# Reading a minibinder's interface with a bacterial receiver protein

A leucine stood out from one helix of the target, an oily side chain right beside a run of aspartates. It belonged to a response regulator receiver protein from Chthoniobacter, and an 83-residue helical minibinder lay across it. All structures and outcomes here were computed, not measured.

The target: MHGLKIAVVDDDDLIREVICETVRQSLAGAIVADYVSARQVFHEVETGTVDLLITNCHMPDMDGPTLVRSLRKQKHALPIIMISGSDDARRLGEEAGIDRFVAKHLIHPDLEDSLHALLEKPRAVAH

The starting binder: MQKEALYLLIKDALAIIEDLKEQLKDDPDMQKSAETLEMKFNNVLKKIPKMDDDKAEDAMYAVYYAMYLFERKAQKVKEEQQQ

Computed backbone of the complex, before any changes:
């Protein structure tokens, strides 16, 4: 997990910090970068430096499913975890192309488990 | 309602953070972590009047998990100080 870059996007400051700290405690040596908007993270993934994305579903301006669809349309295969408190978010995320859904009330242990499950697979060589 | 419960949860959490800050006053990383959480919790308190029930419920889980993670980190620091 050393040197992997994990991108986290959520417009809620406290929820975003909880997710980031979960990643930091679960993946020693990972580089965690957080973003308040989907547009910021879309640019970052386009440059090919993100190994896994964690996104919220409902966000102002561009929502998580739209972000995911846009990334998949551009053939980005990176693992994507969606975290939401909405029951409909699982369906929306799965239709858009996420790899895992985590309910906000189950961050522990489901986020930690999802991180390990998705990052133990071979991934494309960066650039 | 969820807003009243969220308010009380945050006030209790802030008291715990202050106690742990004092217990771990010689650990700069824990001081910074505590100050970050205090800032974020106070910002949530300011937002409570405008929250609906779903937002308040999400915030309650976030506070709970933030405290779980913070206390877990504090416990590891205490264990290292005893070695």
């Amino acid at each position: 997990m050393h040197g992997l870059k994990i991108a986290v996007v959520d417009d809620d400051d406290l929820i975003r910090e909880v997710i980031c700290e979960t990643v930091r405690q679960s993946l020693a040596g990972a580089i965690v970068a957080d973003y308040v908007s989907a547009r910021q993270v879309f640019h970052e993934v386009e440059t090919g430096t993100v190994d896994l994305l964690i996104t919220n579903c409902h966000m102002p301006d561009m929502d998580g499913p739209t972000l995911v669809r846009s990334l998949r349309k551009q053939k980005h295969a990176l693992p994507i975890i969606m975290i939401s408190g909405s029951d409909d978010a699982r369906r929306l995320g799965e239709e858009a192309g996420i790899d895992r859904f985590v309910a906000k009330h189950l961050i522990h242990p489901d986020l930690e488990d999802s991180l390990h499950a998705l990052l133990e697979k071979p991934r494309a060589v960066a650039h | 309602m969820q807003k009243e419960a969220l308010y009380l949860l945050i006030k209790d959490a802030l008291a715990i953070i202050e106690d742990l800050k004092e217990q771990l006053k010689d650990d700069p990383d824990m001081q910074k972590s505590a100050e970050t959480l205090e800032m974020k919790f106070n910002n949530v308190l300011k937002k409570i009047p405008k929250m609906d029930d779903d937002k308040a419920e999400d915030a309650m889980y976030a506070v709970y998990y933030a405290m779980y993670l913070f206390e877990r980190k504090a416990q590891k620091v205490k264990e290292e100080q005893q070695q």

That leucine was the target's Leu14, initially covered by the binder's Lys40, Phe41, Val44 and Ala62. The binder's third helix ran on past the target's Val18, Glu21 and Gln25, and also touched a target loop bearing His105 and His108. A script chose mutations in the binder, and each trial was compared with the incumbent, the best design up to that point.

Trial 1. With phenylalanine in place of both Lys40 and Tyr61, glutamine in place of Leu69 and proline in place of Lys73, the variant was predicted to bind far less tightly than the incumbent. No reliable pose emerged. Leu69 had rested against the target's Val18, Glu21, Thr22 and Gln25, and Lys73 had paired with Glu21. Proline could not supply that charge and may have distorted the helix.

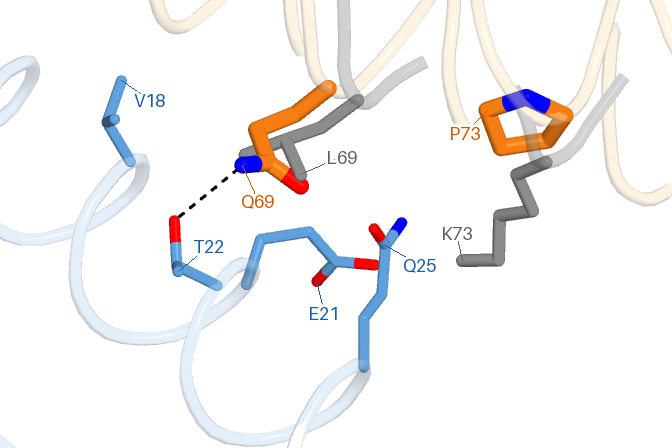
Glutamine in place of Leu69 and proline in place of Lys73 near the target's Val18, Glu21, Thr22 and Gln25, with old side chains gray, new ones orange and target residues blue. These views use one predicted model apiece and draw its polar contacts as dashes; the text follows the consensus of the predictions, so the two can differ.

Trial 2. Predicted binding with arginine in place of Lys40, glutamate in place of Asp58, alanine in place of Val63 and tyrosine in place of Arg72 trailed the incumbent's badly. The complex could not be modelled convincingly. Three mutations were chemically mild, but Arg72 had made a hydrogen bond to the target's Gln25 and a salt bridge to Glu112, so losing its charge was a plausible cost.

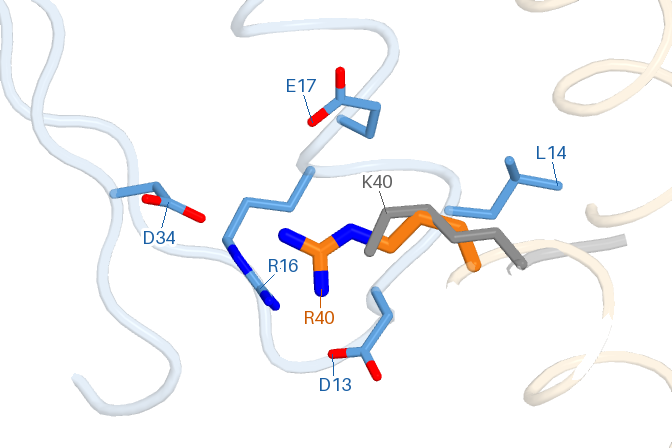
Arginine in place of Lys40, with the target's Asp13, Leu14, Arg16 and Glu17.

Trial 3. Arginine in place of Lys40, with asparagine in place of Leu69, was one to drop, with weaker predicted binding. Arg40 formed a salt bridge to the target's Asp13, and Asn69 added hydrogen bonds to Thr22, His108 and the Val18 backbone. However, the binder's Arg72 let go of Gln25, and Lys73 of Glu21. Polar groups pay to shed water, and the new bonds apparently did not make up for the losses.

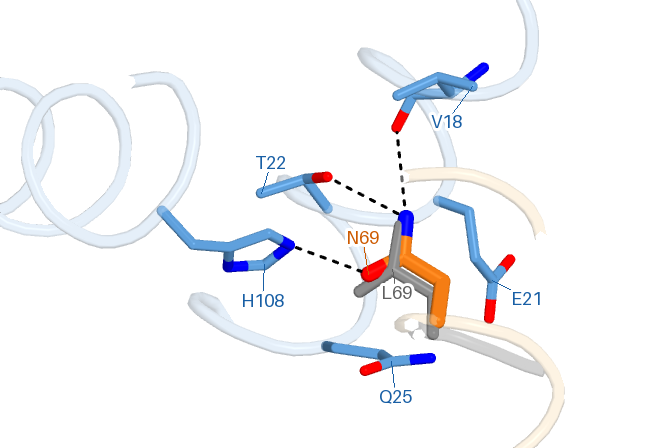
Asparagine in place of Leu69 among the target's Val18, Glu21, Thr22, Gln25 and His108.

Trial 4. Proline in place of Lys40, valine in place of Tyr65, glutamate in place of Tyr68 and aspartate in place of Leu69 left predicted binding severely impaired. There was no trustworthy pose. Both tyrosines had leaned on the target's histidine loop. Besides removing those rings, the mutations put proline inside a helix and a negative charge where Leu69 had touched the target's acidic Glu21.

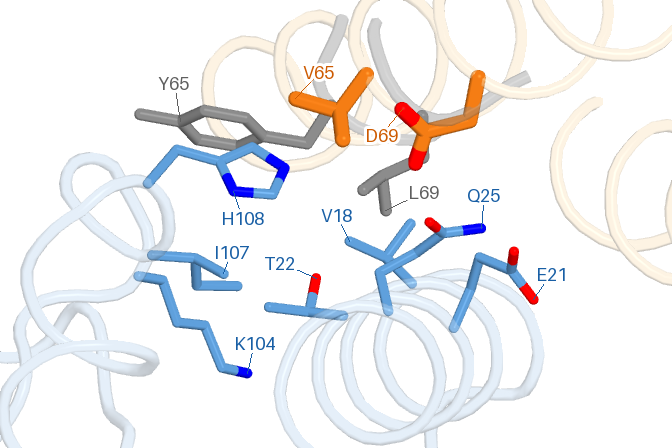
Valine in place of Tyr65 and aspartate in place of Leu69, with the target's Val18, Glu21, Ile107 and His108.

Trial 5. With leucine in place of Asp58 and isoleucine in place of Tyr65, the target was expected to be held more tightly, and this became the incumbent. Tyr65 had touched the target's His105, Ile107 and His108 and hydrogen-bonded to the His105 backbone. Ile65 instead met Val18, which the binder's Leu69 gave up. Leu58 only grazed the target's Gly85 and Lys104, while Lys40 reached Asp13. A snug nonpolar fit at Val18 may have outweighed the lost bond, though neither mutation was tested alone.

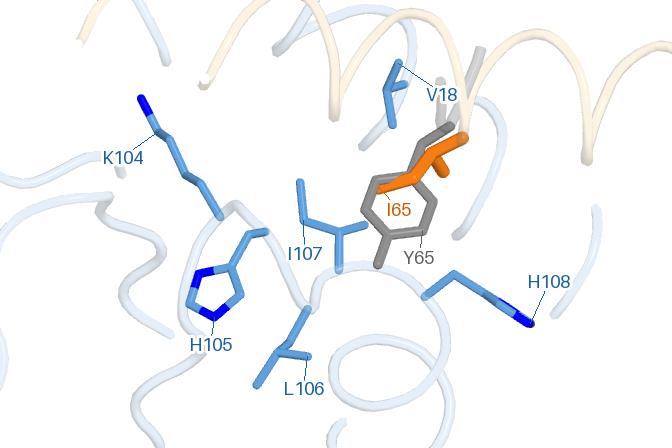
Isoleucine in place of Tyr65, with the target's Val18, His105, Ile107 and His108.

Trial 6. The mutations were phenylalanine in place of Lys40, serine in place of Asp52, isoleucine in place of Leu58 and valine in place of Ile65. The predicted hold was far looser, with no dependable pose. Valine, one carbon shorter, may have fallen short of the target's Val18, or a rigid ring may have fitted poorly where Lys40 had lain along Asp13 and Glu17.

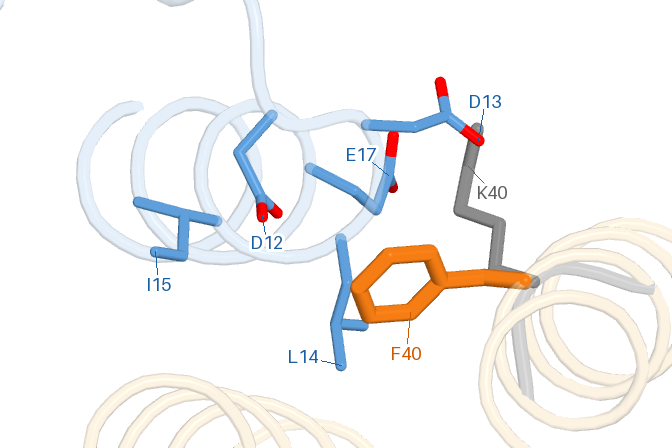
Phenylalanine in place of Lys40, laid onto the earlier pose beside the target's Asp13, Leu14 and Glu17.

Trial 7. With lysine in place of Ala15, threonine in place of Asp52, asparagine in place of Tyr61 and leucine in place of Tyr68, the variant was predicted to bind about as tightly as the incumbent, which stayed. Binder positions 15 and 52 remained off the interface. Asn61 still touched the target's His105 and Leu68 still touched His108, suggesting that neither contact required an aromatic ring.

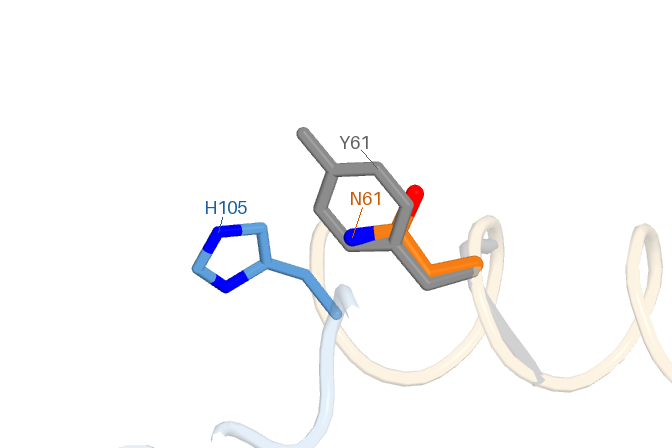
Asparagine in place of Tyr61 beside the target's His105.

Trial 8. Computed binding with proline in place of Leu58, serine in place of Ala66, leucine in place of Arg72 and arginine in place of Lys73 fell far behind the incumbent's. The model found no convincing placement. Leucine could not reproduce Arg72's hydrogen bond to the target's Gln25, and serine brought a hydroxyl close to the oily Leu14 and Val18. Proline may also have strained the helix.

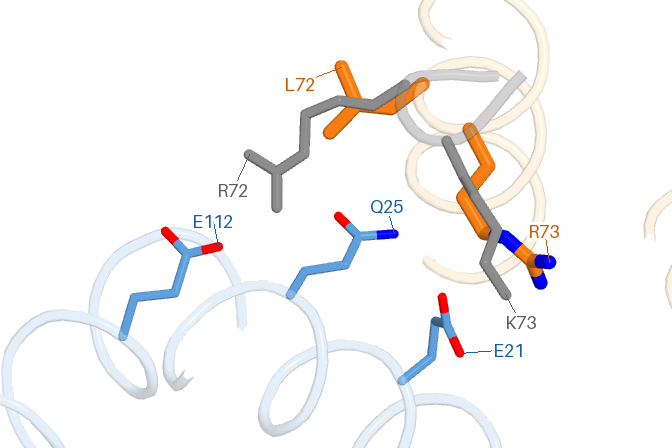
Arginine in place of Lys73 and leucine in place of Arg72, with the target's Glu21, Gln25 and Glu112.

Trial 9. Lysine in place of Ala62, glutamine in place of both Tyr68 and Lys73, and valine in place of Arg72 made a variant to discard, predicted to bind much worse. Its pose was unresolved. Ala62 had sat against the target's Leu14, probably a poor home for a charge, and the binder also lost the positive side chains that had engaged Gln25 and Glu21.

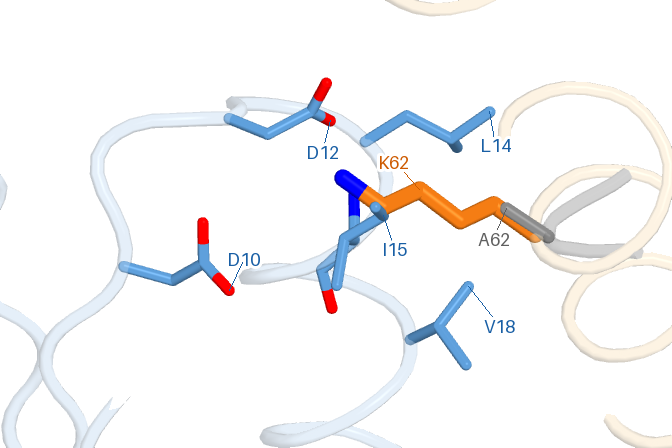
Lysine in place of Ala62, laid onto the earlier pose near the target's Asp12, Leu14, Ile15 and Val18.

Trial 10. Asparagine in place of Lys40, isoleucine in place of Ala66, histidine in place of Arg72 and arginine in place of Lys73 greatly impaired modelled binding. Asn40 hydrogen-bonded to the target's Glu17, Ile66 met Leu14, Glu17 and Val18, and Arg73 kept the Glu21 salt bridge, though near the like-charged Arg24. But His72 scarcely reached Gln25, the binder's Leu69 lost that residue, and Tyr68 left His108. The larger residue at 66 may have propped this end of the helix away.

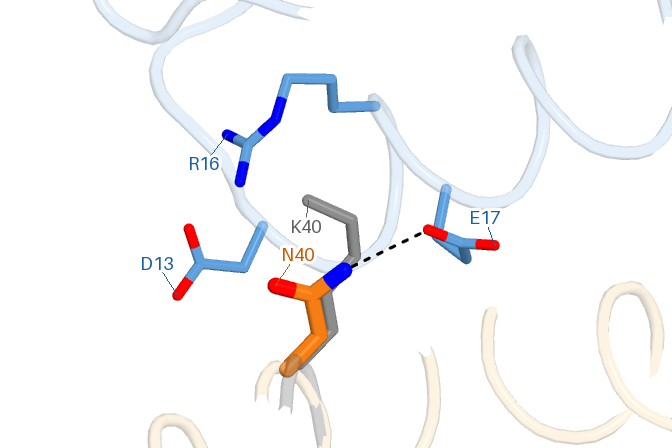
Asparagine in place of Lys40, with the old binder laid onto the new pose beside the target's Asp13, Arg16 and Glu17.

Trial 11. With serine in place of Asp19 and leucine in place of Ser33, the target was expected to be held about equally tightly, so the incumbent remained. Binder position 19 had no lasting contact either way. Leu33 newly touched the target's Glu21, but a leucine beside a charged side chain seemed to add little.

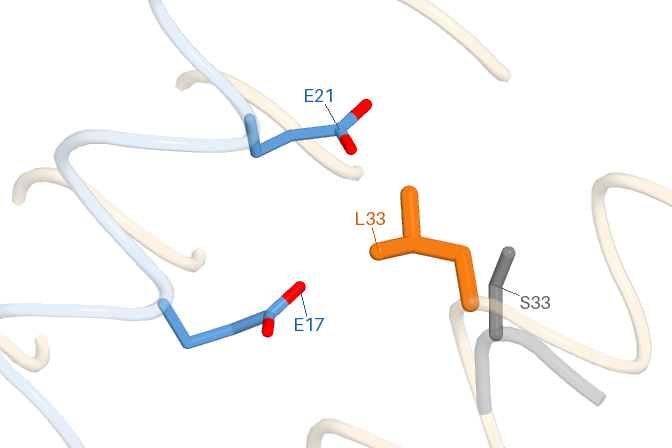
Leucine in place of Ser33 near the target's Glu17 and Glu21.

Trial 12. The mutations were lysine in place of Ala62 and phenylalanine in place of Ile65. The computed grip was much looser, and no credible pose formed. The old residues had covered the target's Leu14 and Val18. Burying a charge was the likelier problem, since the similarly bulky tyrosine had been accommodated at 65 in the starting binder.

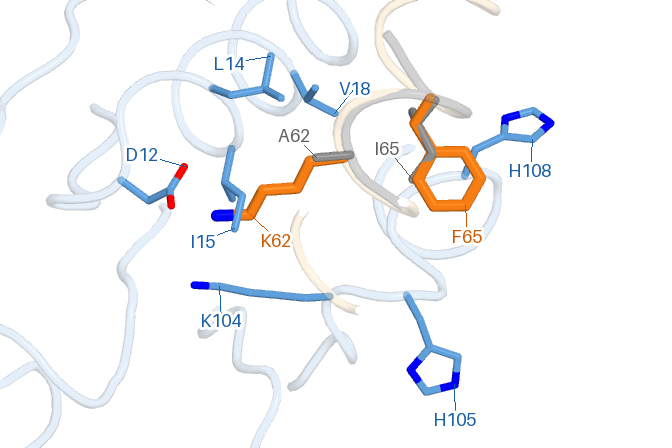
Phenylalanine in place of Ile65 and lysine in place of Ala62, laid onto the earlier pose near the target's Leu14, Val18 and His108.

Trial 13. With asparagine in place of Phe41, glycine in place of Ala62, isoleucine in place of Ala66 and serine in place of Lys73, the variant was predicted to bind far less tightly. Asn41 lost the target's Leu14, Gly62 only brushed it, and Ser73 gave up the Glu21 salt bridge. Ile66 reached Glu17, Val18 and Glu21, and the binder's Leu58 settled against Lys104, but these gains apparently could not offset the thinner cover on Leu14 and the missing charge pair.

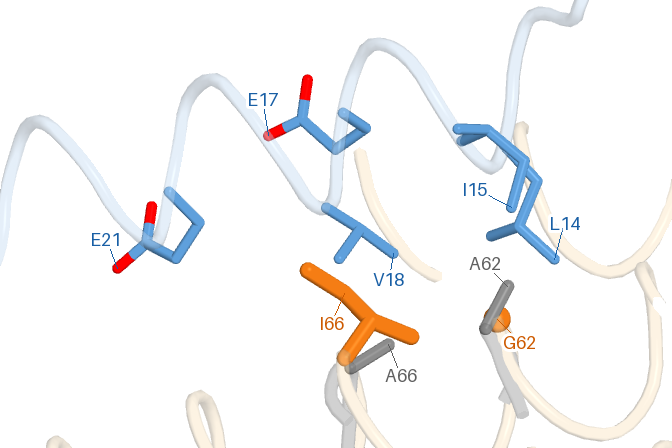
Isoleucine in place of Ala66 and glycine in place of Ala62, with the target's Leu14, Ile15, Glu17, Val18 and Glu21.

Trial 14. Predicted binding with glutamine in place of Ala59 and proline in place of Tyr61 resembled that of the incumbent, which was retained. Ala59 had skimmed the target's Leu14, whereas Gln59 hydrogen-bonded to Asp12. Pro61 kept the contact with His105. Position 61 again looked tolerant, although the new bond could have masked a cost.

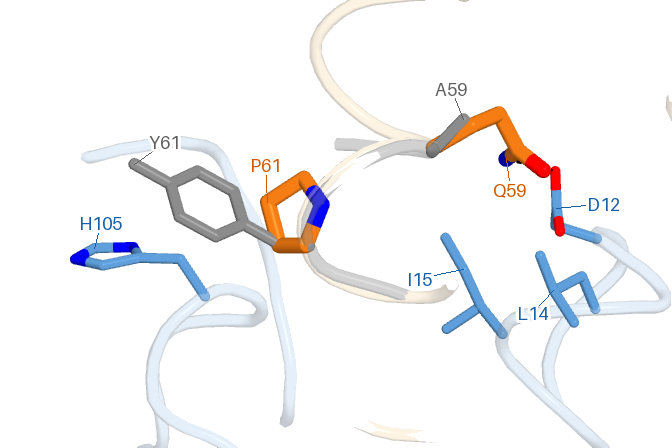
Glutamine in place of Ala59 and proline in place of Tyr61, with the target's Asp12, Leu14 and His105.

Trial 15. Glutamate in place of Lys40, tyrosine in place of both Phe41 and Leu69, and phenylalanine in place of Arg72 gave another discard, with far weaker predicted binding. The binder adopted a different pose, with Glu40 at the target's His108 and Tyr69 against Ile15, Gly85, Lys104 and His105. Tyr41 and Phe72 made no lasting contact. Repulsion between Glu40 and the target's Asp13 and Glu17 may have helped dislodge the original arrangement.

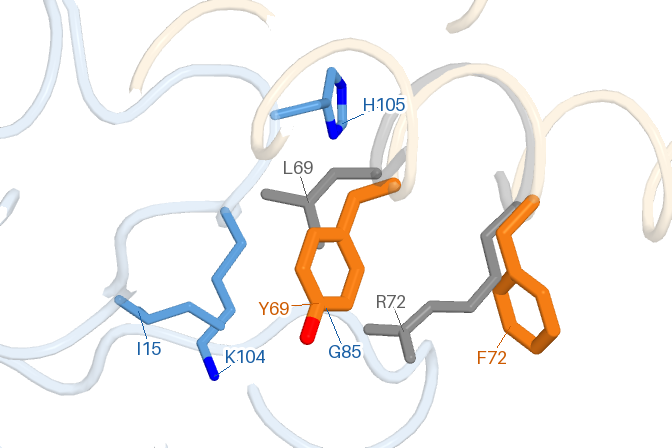
Tyrosine in place of Leu69 and phenylalanine in place of Arg72, with the old binder laid onto the new pose by the target's Ile15, Gly85, Lys104 and His105.

Trial 16. Lysine in place of Thr36, leucine in place of Lys40, isoleucine in place of Ala62 and arginine in place of Lys76 improved predicted binding, and the variant became the incumbent. Lys36 added a salt bridge to the target's Glu17, which threonine had merely touched. Leu40 covered Leu14 as well as Asp13 and Glu17, and removed a positive charge near the target's Arg16. Ile62 extended alanine's contact with Leu14 to Ile15 and Val18. Arg76 grazed Gln25, and the binder's Leu58 closed on Lys104. Fuller nonpolar packing and a better-placed charge probably contributed, but no mutation was isolated.

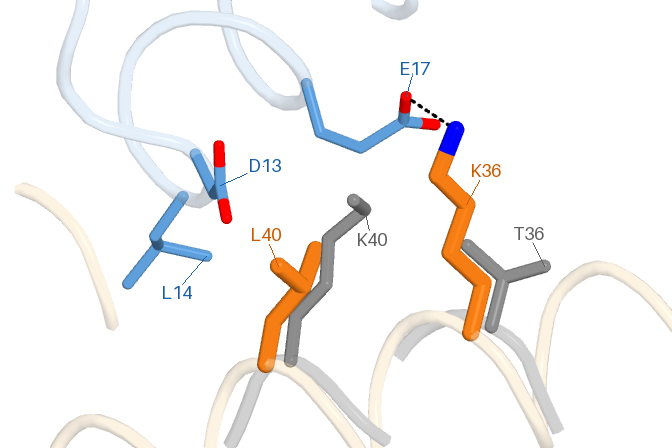
Leucine in place of Lys40 and lysine in place of Thr36, with the target's Asp13, Leu14 and Glu17.

Trial 17. With valine in place of Phe41 and tyrosine in place of Leu69, the target was expected to be held much more weakly. No pose could be trusted. Valine may have been too short to reach the target's Leu14, and tyrosine too large for leucine's niche among Glu21, Thr22 and Gln25.

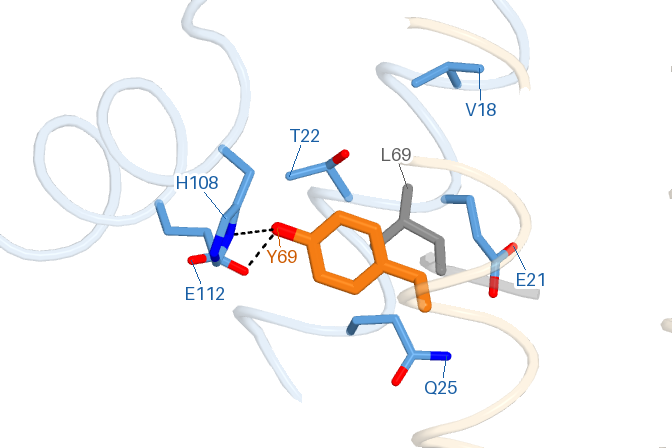
Tyrosine in place of Leu69 among the target's Val18, Glu21, Thr22, Gln25 and His108.

Trial 18. The mutations were phenylalanine in place of Ile62 and methionine in place of Val63. The predicted hold was looser. Phe62 kept the target's Leu14, Ile15 and Val18 and added Lys104 and Ile107, while Met63 stayed marginal. The binder's Tyr61 gained a hydrogen bond to the His105 backbone, but Arg72 lost its salt bridge to Glu112. The ring may have overfilled its space and shifted the helix.

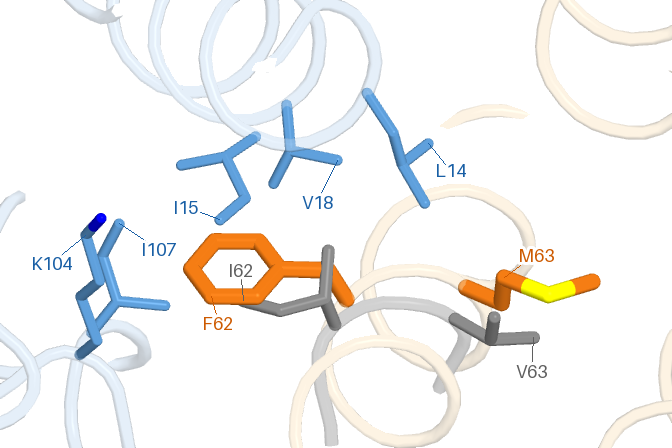
Phenylalanine in place of Ile62 and methionine in place of Val63, with the target's Leu14, Ile15, Val18, Lys104 and Ile107.

Trial 19. With glutamine in place of both Lys47 and Tyr61, threonine in place of Ile65 and alanine in place of Leu69, the variant was predicted to bind far less tightly and had no reliable pose. Ile65 had by then spanned the target's Val18 and His108, and Leu69 had covered Glu21, Thr22 and Gln25. Shrinking both probably hollowed out the interface, whereas Lys47 had made no lasting contact.

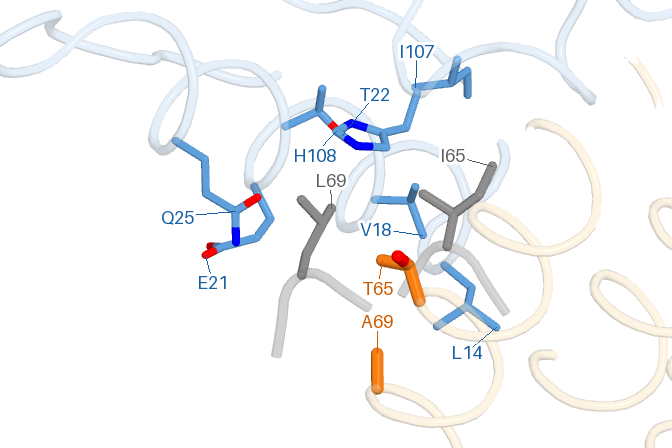
Threonine in place of Ile65 and alanine in place of Leu69, with the target's Val18, Glu21, Thr22, Gln25 and His108.

The best design was that of trial 16, which carried forward both mutations from trial 5. Its interface was modelled with confidence, and its predicted binding was far better than the starting binder's.

The final binder: MQKEALYLLIKDALAIIEDLKEQLKDDPDMQKSAEKLEMLFNNVLKKIPKMDDDKAELAMYIVYIAMYLFERKAQRVKEEQQQ

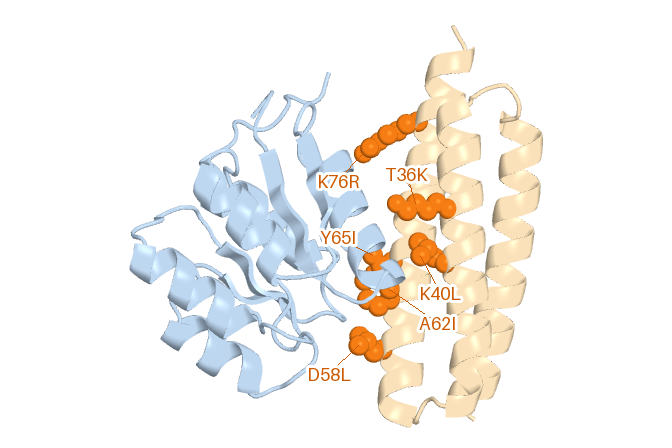
The whole final complex, with the target pale blue, the binder pale orange and side chains that differ from the start as orange spheres.

For this target, the predictions favored close nonpolar cover over Leu14, Ile15 and Val18, supplied by the binder's Leu40, Phe41, Val44, Ile62 and Ile65. They also favored Leu69 against the target's Glu21, Thr22 and Gln25. Around that core they favored positive side chains, with the binder's Lys36 pairing with Glu17, Lys73 with Glu21, and Arg72 reaching Gln25 and Glu112. Binder positions 61 and 68, facing the target's histidines, appeared more forgiving.

The predictions argued against lysine or phenylalanine at binder position 62, glutamate at 40, and valine or threonine at 65. Every variant that replaced Phe41, Ala66, Leu69, Arg72 or Lys73 also fared worse. Because mutations always came in groups, those warnings remain inferences. Extra contacts alone were a poor guide, and the favored designs filled the oily patch while keeping the polar contacts around it.